Biochemist: The target is Mediator of RNA polymerase II transcription subunit 11, from Percomorphaceae, possibly just one domain of it: MANERLRALEEVEKEIAMTLQCAGNIVLELSKDKHNASLLDRQLVQFQSSVNRVESELSSQIRYLTQVGHTVIVLPFCSSFVRC

The starting minibinder has 75 residues: DPDKEERRRKKRERLRRRRIRLRRLYIRIRVKFFRIKKELREGDDPEGIVELLKDVKDLLKMFQEAVRKFKAERD

The predicted pose of the binder on its target:
Amino acid sequence: MANERLRALEEVEKEIAMTLQCAGNIVLELSKDKHNASLLDRQLVQFQSSVNRVESELSSQIRYLTQVGHTVIVLPFCSSFVRC
Amino acid sequence: DPDKEERRRKKRERLRRRRIRLRRLYIRIRVKFFRIKKELREGDDPEGIVELLKDVKDLLKMFQEAVRKFKAERD
């Protein structure tokens, strides 16, 4: 696996962390005796958007890695010149 | 009203349990990502990484549902 795959998955991990932090803030606001309805609404919209984006990104990574797992490994320098 | 107080106490306890479940799901997601990164650095098992990513996707859906249930319980 290339460094680019690790970097892409680290970006997904960061997005998941932000999604989970948003959910933590929602839970904290709902736990108050008196909560700010405007703030809660914005956090819920943000949470749903983040979940949708992360789910799409995970599905894309799974599809890519599934295709790589079925690909025959080719050596880097299998050139026609070697055939001679 | 003691009956009303009892219902409120039980609701607070149910919400506490839901918060604990959310924390456990969060930890499971973080552990899975630690494993994914370790496999990318040290291993060469794309099928294993795919399975770990599927686990993260399932855990995220469970987390989303747990948040929805928390909100519904509070309301």
């Amino acid at each position: 696996m290339a460094n680019e795959r690790l970097r892409a998955l680290e970006e997904v991990e960061k997005e998941i962390a932000m999604t989970l932090q948003c959910a933590g803030n929602i839970v904290l606001e709902l736990s108050k005796d008196k909560h700010n309805a405007s703030l809660l609404d914005r956090q819920l919209v943000q949470f749903q958007s983040s979940v949708n984006r992360v789910e799409s990104e995970l599905s894309s990574q799974i599809r890519y890695l599934t295709q790589v797992g079925h690909t025959v490994i080719v050596l880097p320098f299998c050139s026609s010149f070697v055939r001679c | 009203d003691p009956d009303k107080e009892e219902r409120r106490r039980k609701k607070r306890e149910r919400l506490r349990r839901r918060r604990i479940r959310l924390r456990r799901l969060y930890i499971r997601i973080r552990v899975k990502f630690f494993r994914i990164k370790k496999e990318l650095r040290e291993g060469d098992d794309p099928e294993g990484i795919v399975e770990l990513l599927k686990d993260v996707k399932d855990l995220l859906k469970m987390f989303q549902e747990a948040v929805r249930k928390f909100k519904a319980e509070r309301d």

What is the site like?

Structural biologist: It is mostly helical, a hydrophobic surface with polar and charged residues alongside, and two binder helices lie against it. All structures and binding changes here are computed predictions, not measurements.

Biochemist: Call the best design so far the template. What does R30→M/G48→L do to predicted binding?

Structural biologist: It declines, and no reliable pose emerges. Binder R30, on helix 1, forms a salt bridge with target E13 that methionine cannot make. That may be the cost, but the mutation at G48, a helix 2 residue with no steady target contact, could also matter.

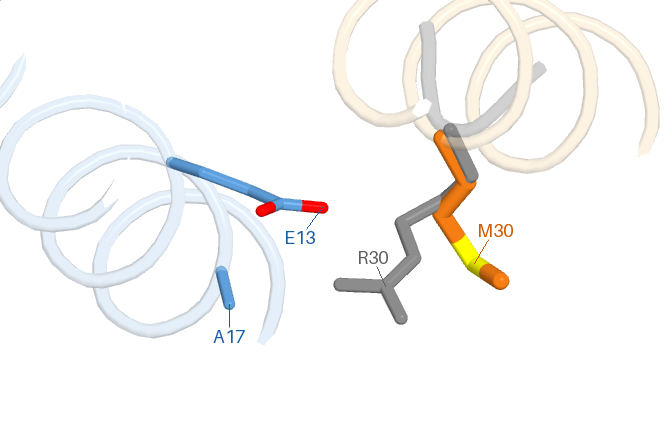
R30→M overlaid on the template's pose, with the old side chain gray, the new one orange, and target E13 and A17 blue. Throughout, dashed lines are the polar contacts of just the one model drawn; the text goes by what most predictions agree on, which may be fewer bonds.

Biochemist: Does I29→F/K54→L help, hurt or do neither?

Structural biologist: It hurts predicted binding. Binder F29 rests against target I16, which isoleucine only grazes, and L54 keeps lysine's contact with target I62. Elsewhere, contacts come and go, including a lost hydrogen bond from binder R74 to the target L30 backbone. No clear cause stands out.

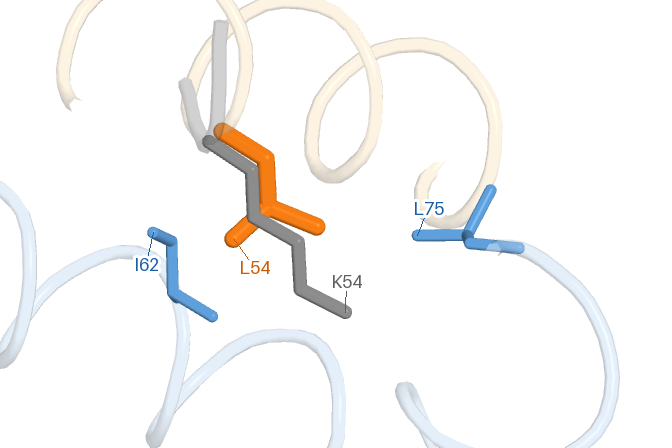
K54→L with target I62 and L75.

Biochemist: Does F33→L/G48→L give better affinity than the template?

Structural biologist: No, poorer predicted affinity, with the binder's placement uncertain. Binder F33 sits among target L9, V12, E13 and I16. Leucine may fill that space less well, though its effect cannot be separated from that of G48→L.

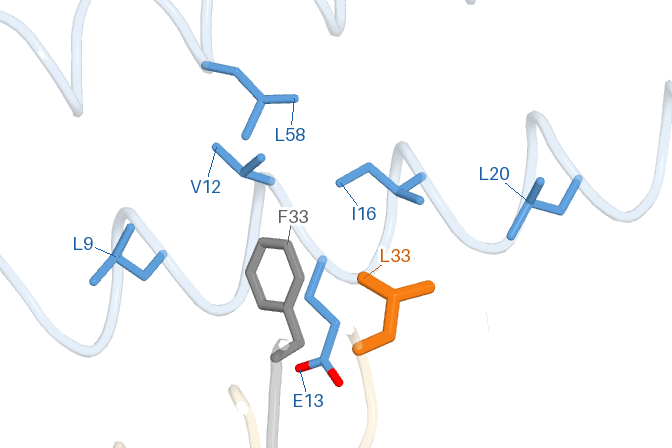
F33→L among target L9, V12, E13 and I16.

Biochemist: Briefly, L22→N/V50→I and binding?

Structural biologist: The pair improves it in the prediction and becomes the template. On helix 2, the larger I50 keeps target L65 and reaches T66. On helix 1, position 22 trades a faint contact with target V27 for faint ones with L20 and A23. Binder Y26 gains target I16 and A17, while some other contacts lapse. Fuller hydrophobic packing is plausible, but neither mutation can take sole credit.

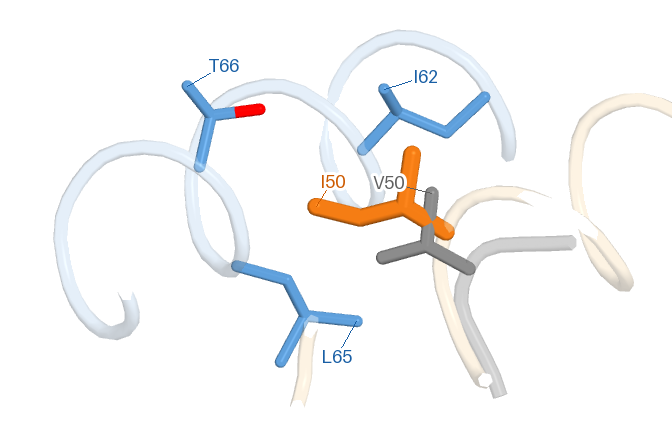
V50→I beside target I62, L65 and T66.

Biochemist: How does K11→R/L15→A stack up against that template?

Structural biologist: Far ahead on predicted binding, so both mutations carry forward. Binder K11 only brushes target L30, whereas R11 lies against S31 and forms a salt bridge with D33 in a target loop. One helical turn along, A15 gives up leucine's packing against target L30. Binder R18 also gains target V27. The smaller residue may let arginine settle against the loop.

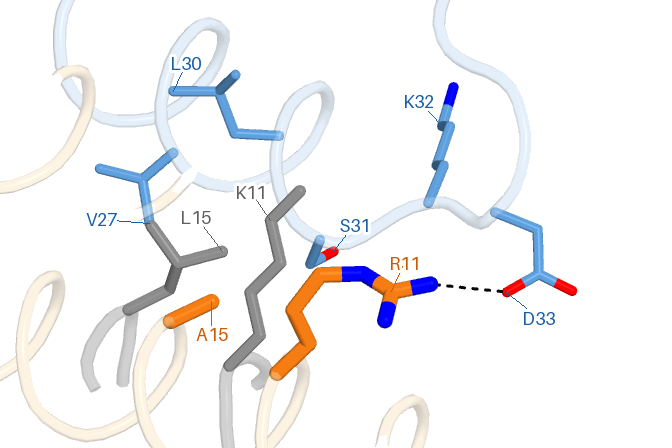
K11→R/L15→A near target V27, L30, S31 and D33.

Biochemist: Sum up the binding consequence of F33→Y.

Structural biologist: A large predicted decline. Tyrosine gains a hydrogen bond to the target L9 backbone but loses V12 and I16. Only a hydroxyl is added, so I infer that accommodating it shifts the ring out of a close hydrophobic fit.

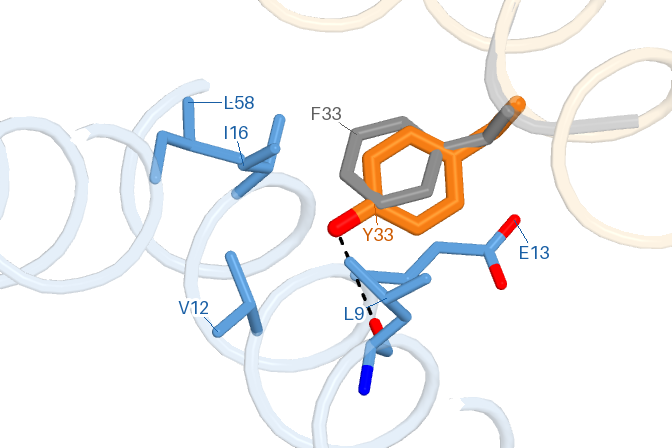
F33→Y with target L9, V12, E13 and I16.

Biochemist: How would you rate K37→Y/F63→Q?

Structural biologist: It hurts predicted binding badly, leaving no dependable pose. Binder K37 touches target L6 and pairs with E13, while binder F63 covers target T19, L20, A23 and F47. Losing either the charge or that broad nonpolar contact could be responsible.

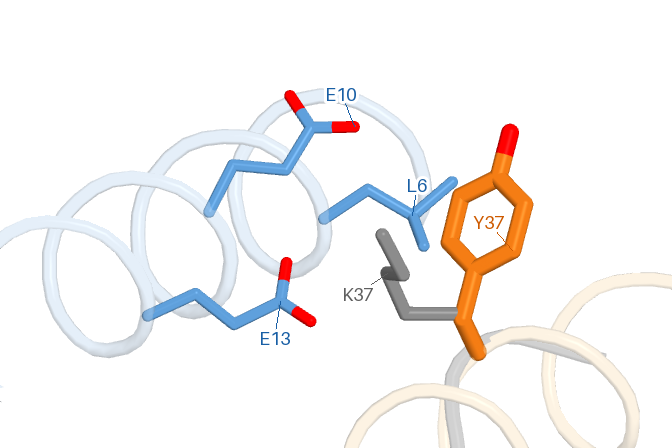
K37→Y overlaid on the template's pose, near target L6, E10 and E13.

Biochemist: Does R23→S raise affinity over the template's?

Structural biologist: No, expected affinity is far poorer, and the binder cannot be placed reliably. Binder R23 hardly reaches target L20, so its contacts don't explain this.

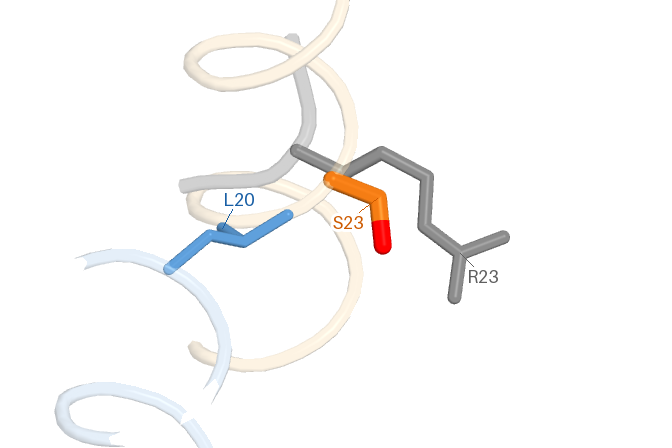
R23→S superposed on the template's pose, beside target L20.

Biochemist: In short, what does R11→S do to binding?

Structural biologist: It greatly impairs modelled binding. Serine makes no lasting target contact, giving up arginine's packing against target S31 and its salt bridge with D33. This single mutation suggests that reach and positive charge matter here.

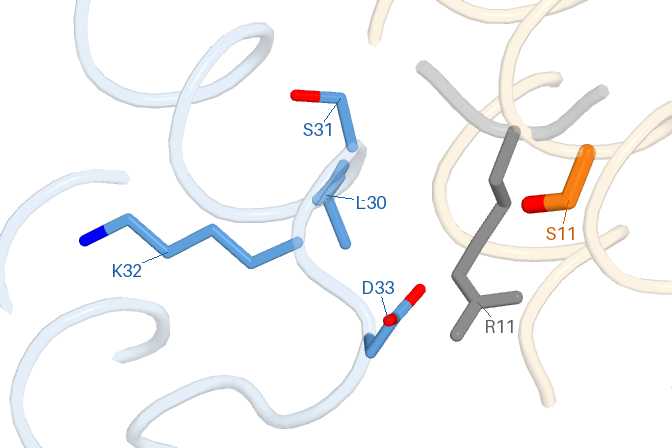
R11→S near target L30, S31, K32 and D33.

Biochemist: Where does R23→W/Q64→L stand against the template?

Structural biologist: Far behind in predicted binding. Binder W23 now presses against target L20, and L64 adds target F47 and Q48 to glutamine's contact with V51. The added packing doesn't account for the drop. Losing R23 may contribute, given the serine variant there.

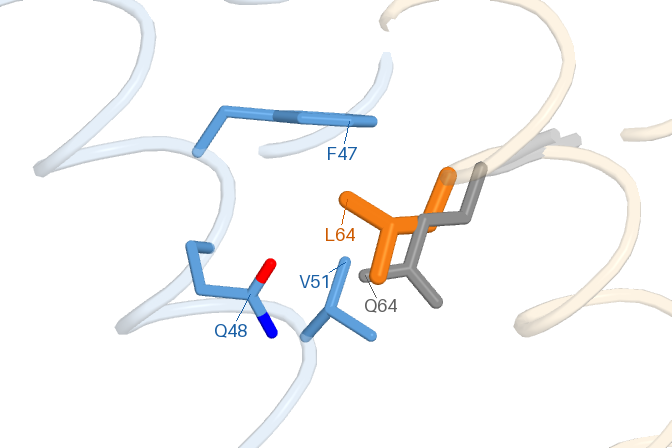
Q64→L with target F47, Q48 and V51.

Biochemist: Describe the effect of I50→A.

Structural biologist: A steep decline in computed binding, with no trustworthy pose. Binder I50 meets target L65 at one end of the interface, and alanine is probably too short to maintain that packing.

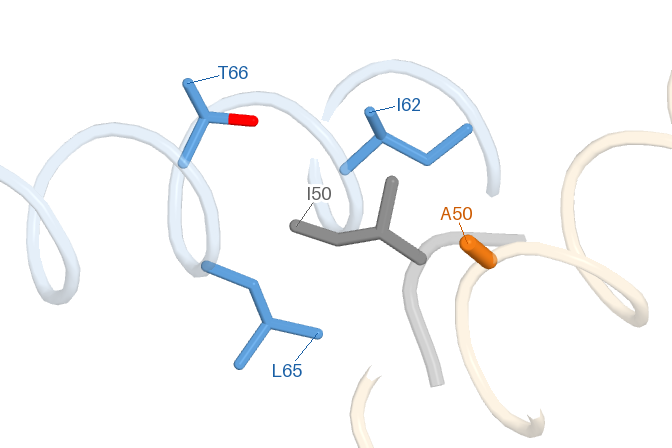
I50→A overlaid on the template's pose, near target I62, L65 and T66.

Biochemist: Is R23→A/Y26→W helpful, harmful or neutral?

Structural biologist: Very harmful to predicted binding. Binder A23 loses the faint touch on target L20, while W26 covers target I16, A17 and L20 just as tyrosine does. Binder R19 loses target V27, and binder L60 trades target V51 and E55 for I16. The bigger ring may shift the helices, or removing R23 may be enough.

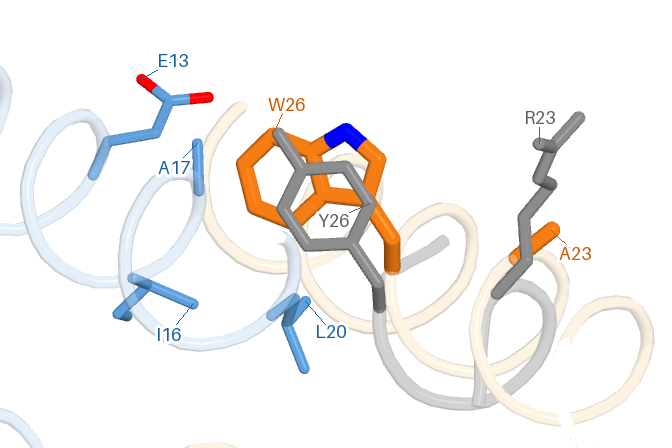
R23→A/Y26→W with target E13, I16, A17 and L20.

Biochemist: Is affinity better with L60→E/K71→Y?

Structural biologist: No, it is predicted to be much poorer, and the pose is unresolved. On helix 2, L60 contacts target V51, V54 and E55, and K71 contacts target L30 and L44. Glutamate would put a negative charge beside two valines and another acid, a likely penalty, though the tyrosine may contribute.

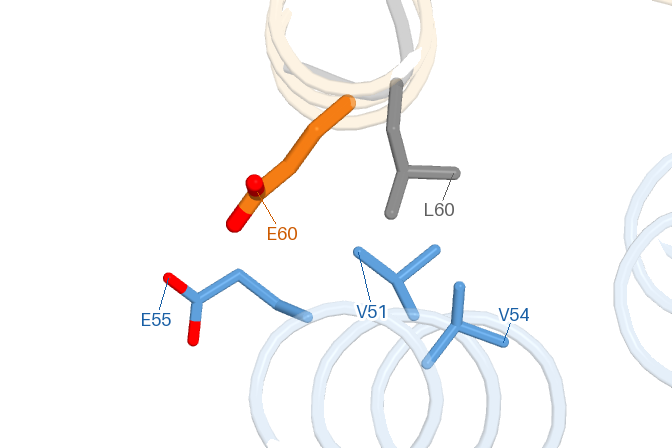
L60→E superposed on the template's pose, with target V51, V54 and E55.

Biochemist: Briefly, V67→R and binding?

Structural biologist: It severely impairs predicted binding, and no convincing pose remains. Binder V67 rests on target F47. A long, charged side chain probably fits poorly where a compact nonpolar one meets that ring.

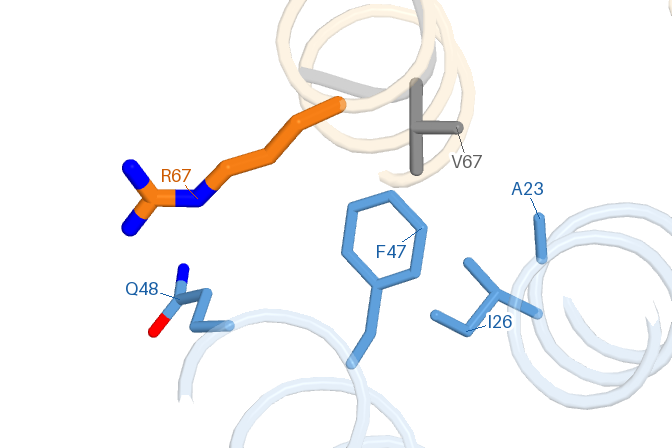
V67→R overlaid on the template's pose, among target A23, I26, F47 and Q48.

Biochemist: How does F33→N/I50→Y compare with the template?

Structural biologist: Far behind on expected binding, with no secure placement. Small, polar asparagine replaces the ring against target L9, V12, E13 and I16, while tyrosine may crowd target L65 where isoleucine fits. Either could disrupt the interface.

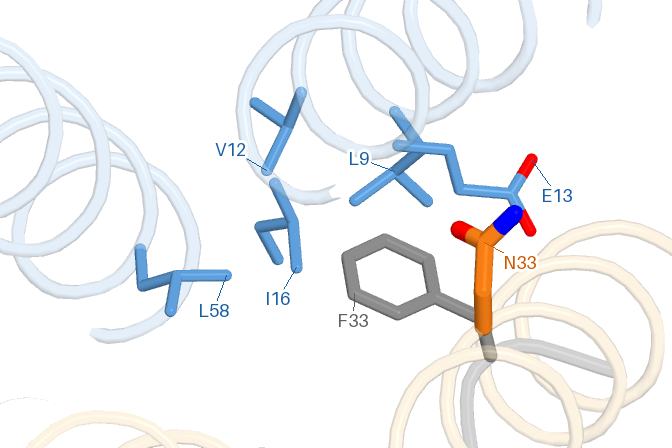
F33→N superposed on the template's pose, near target L9, V12, E13 and I16.

Biochemist: What is the binding consequence of F33→Y/F70→L?

Structural biologist: A large computed decline. Binder Y33 keeps target L9, E13 and I16 but loses V12, while L70 retains phenylalanine's partners, target V27 and L30. A salt bridge appears between binder K61 and target E55, but packing is lost elsewhere. F33→Y is damaging alone, so this says little about position 70.

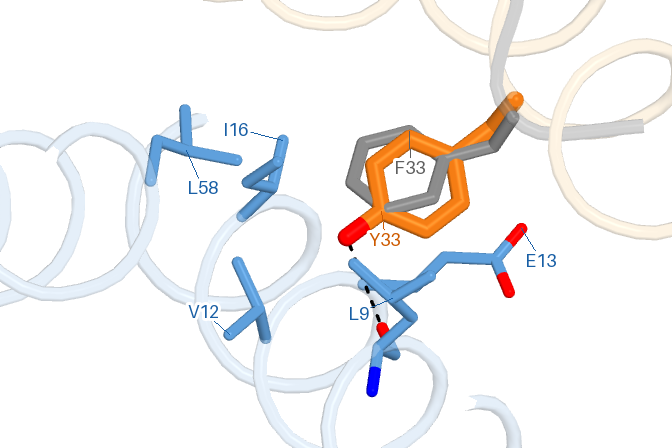
F33→Y among target L9, V12, E13, I16 and L58.

Biochemist: Does F33→D/V56→M help or hurt?

Structural biologist: It hurts modelled binding greatly, and the pose is uncertain. Aspartate would bring a negative charge to the ring's hydrophobic spot, beside target E13, which seems unfavorable. Methionine might also disturb the contact of binder V56 with target L58.

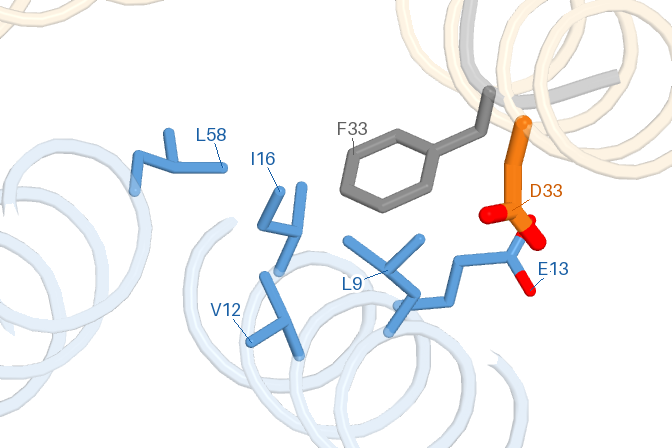
F33→D overlaid on the template's pose, with target L9, V12, E13, I16 and L58.

Biochemist: Does K71→I give better affinity than the template has?

Structural biologist: Yes, better predicted affinity, and this becomes the template. Near the end of helix 2, lysine lies against target L30 and L44. Isoleucine keeps L30 and exchanges L44 for I26. These partners are all hydrophobic, so a branched, uncharged side chain plausibly suits them better.

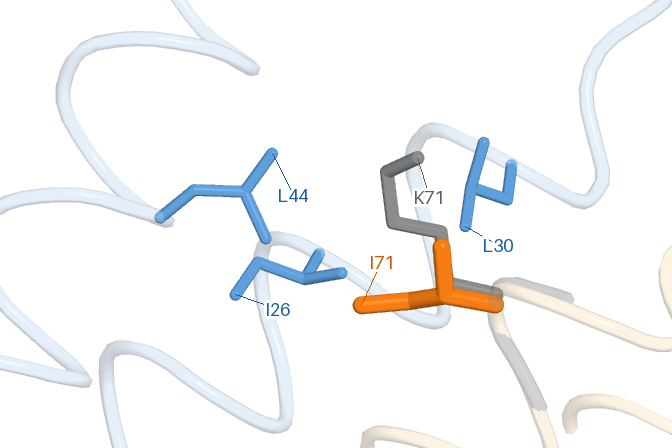
K71→I beside target I26, L30 and L44.

Biochemist: In brief, what about A15→W/R68→S?

Structural biologist: It sharply impairs predicted binding. Binder W15 adds target S31 to alanine's contact with V27, but binder R18 and R19 lose V27, and R11 loses its salt bridge to target D33 while gaining a hydrogen bond to the L30 backbone. Binder S68 also forfeits arginine's hydrogen bond with target Q48. Crowding near the loop, that lost bond, or both may be responsible.

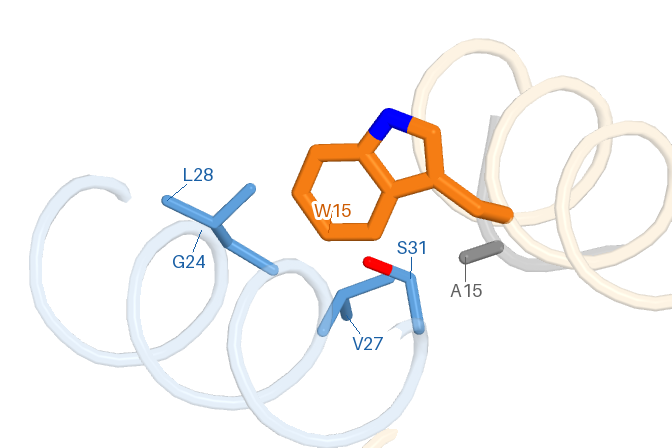
A15→W with target G24, V27, L28 and S31.

Biochemist: Which design comes out best overall?

Structural biologist: The one carrying K11→R/L15→A/L22→N/V50→I/K71→I, predicted to bind far better than the start, with a confidently modelled interface: DPDKEERRRKRRERARRRRIRNRRLYIRIRVKFFRIKKELREGDDPEGIIELLKDVKDLLKMFQEAVRKFIAERD

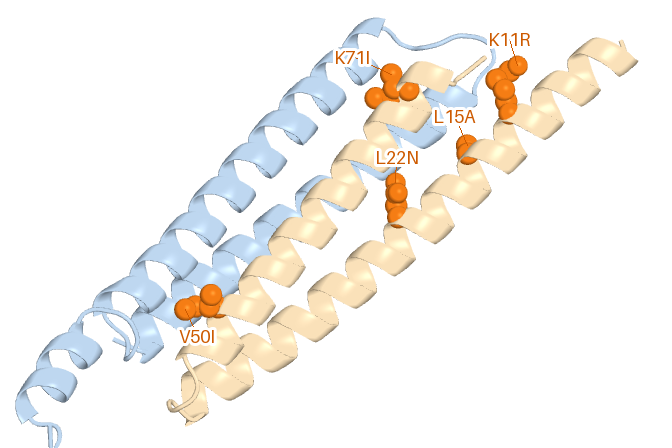
The final complex, with the target pale blue, the binder pale orange and side chains that differ from the start as orange spheres.

Biochemist: So what does this target want from a binder?

Structural biologist: The predictions favor closely fitted hydrophobic side chains, flanked by positive charges that reach the target's acids. On helix 1, single mutations support phenylalanine at 33 against target L9, V12 and I16, arginine at 11 for target D33, and arginine at 23 for reasons that remain unclear. A small residue at 15 and lysine at 37, facing target E13, have support only from paired mutations.

On helix 2, they favor isoleucine at 50 against target L65, valine at 67 against target F47, and isoleucine at 71 against target I26 and L30. Binder L60 and F63 complete that nonpolar face, although neither is changed alone.

They argue against putting charge into the hydrophobic middle, adding even a hydroxyl to binder F33, or shortening binder R11, R23 or I50. Extra bulk also deserves caution, since variants with tryptophan at 15, 23 or 26 all lose predicted binding even while keeping or adding contacts there.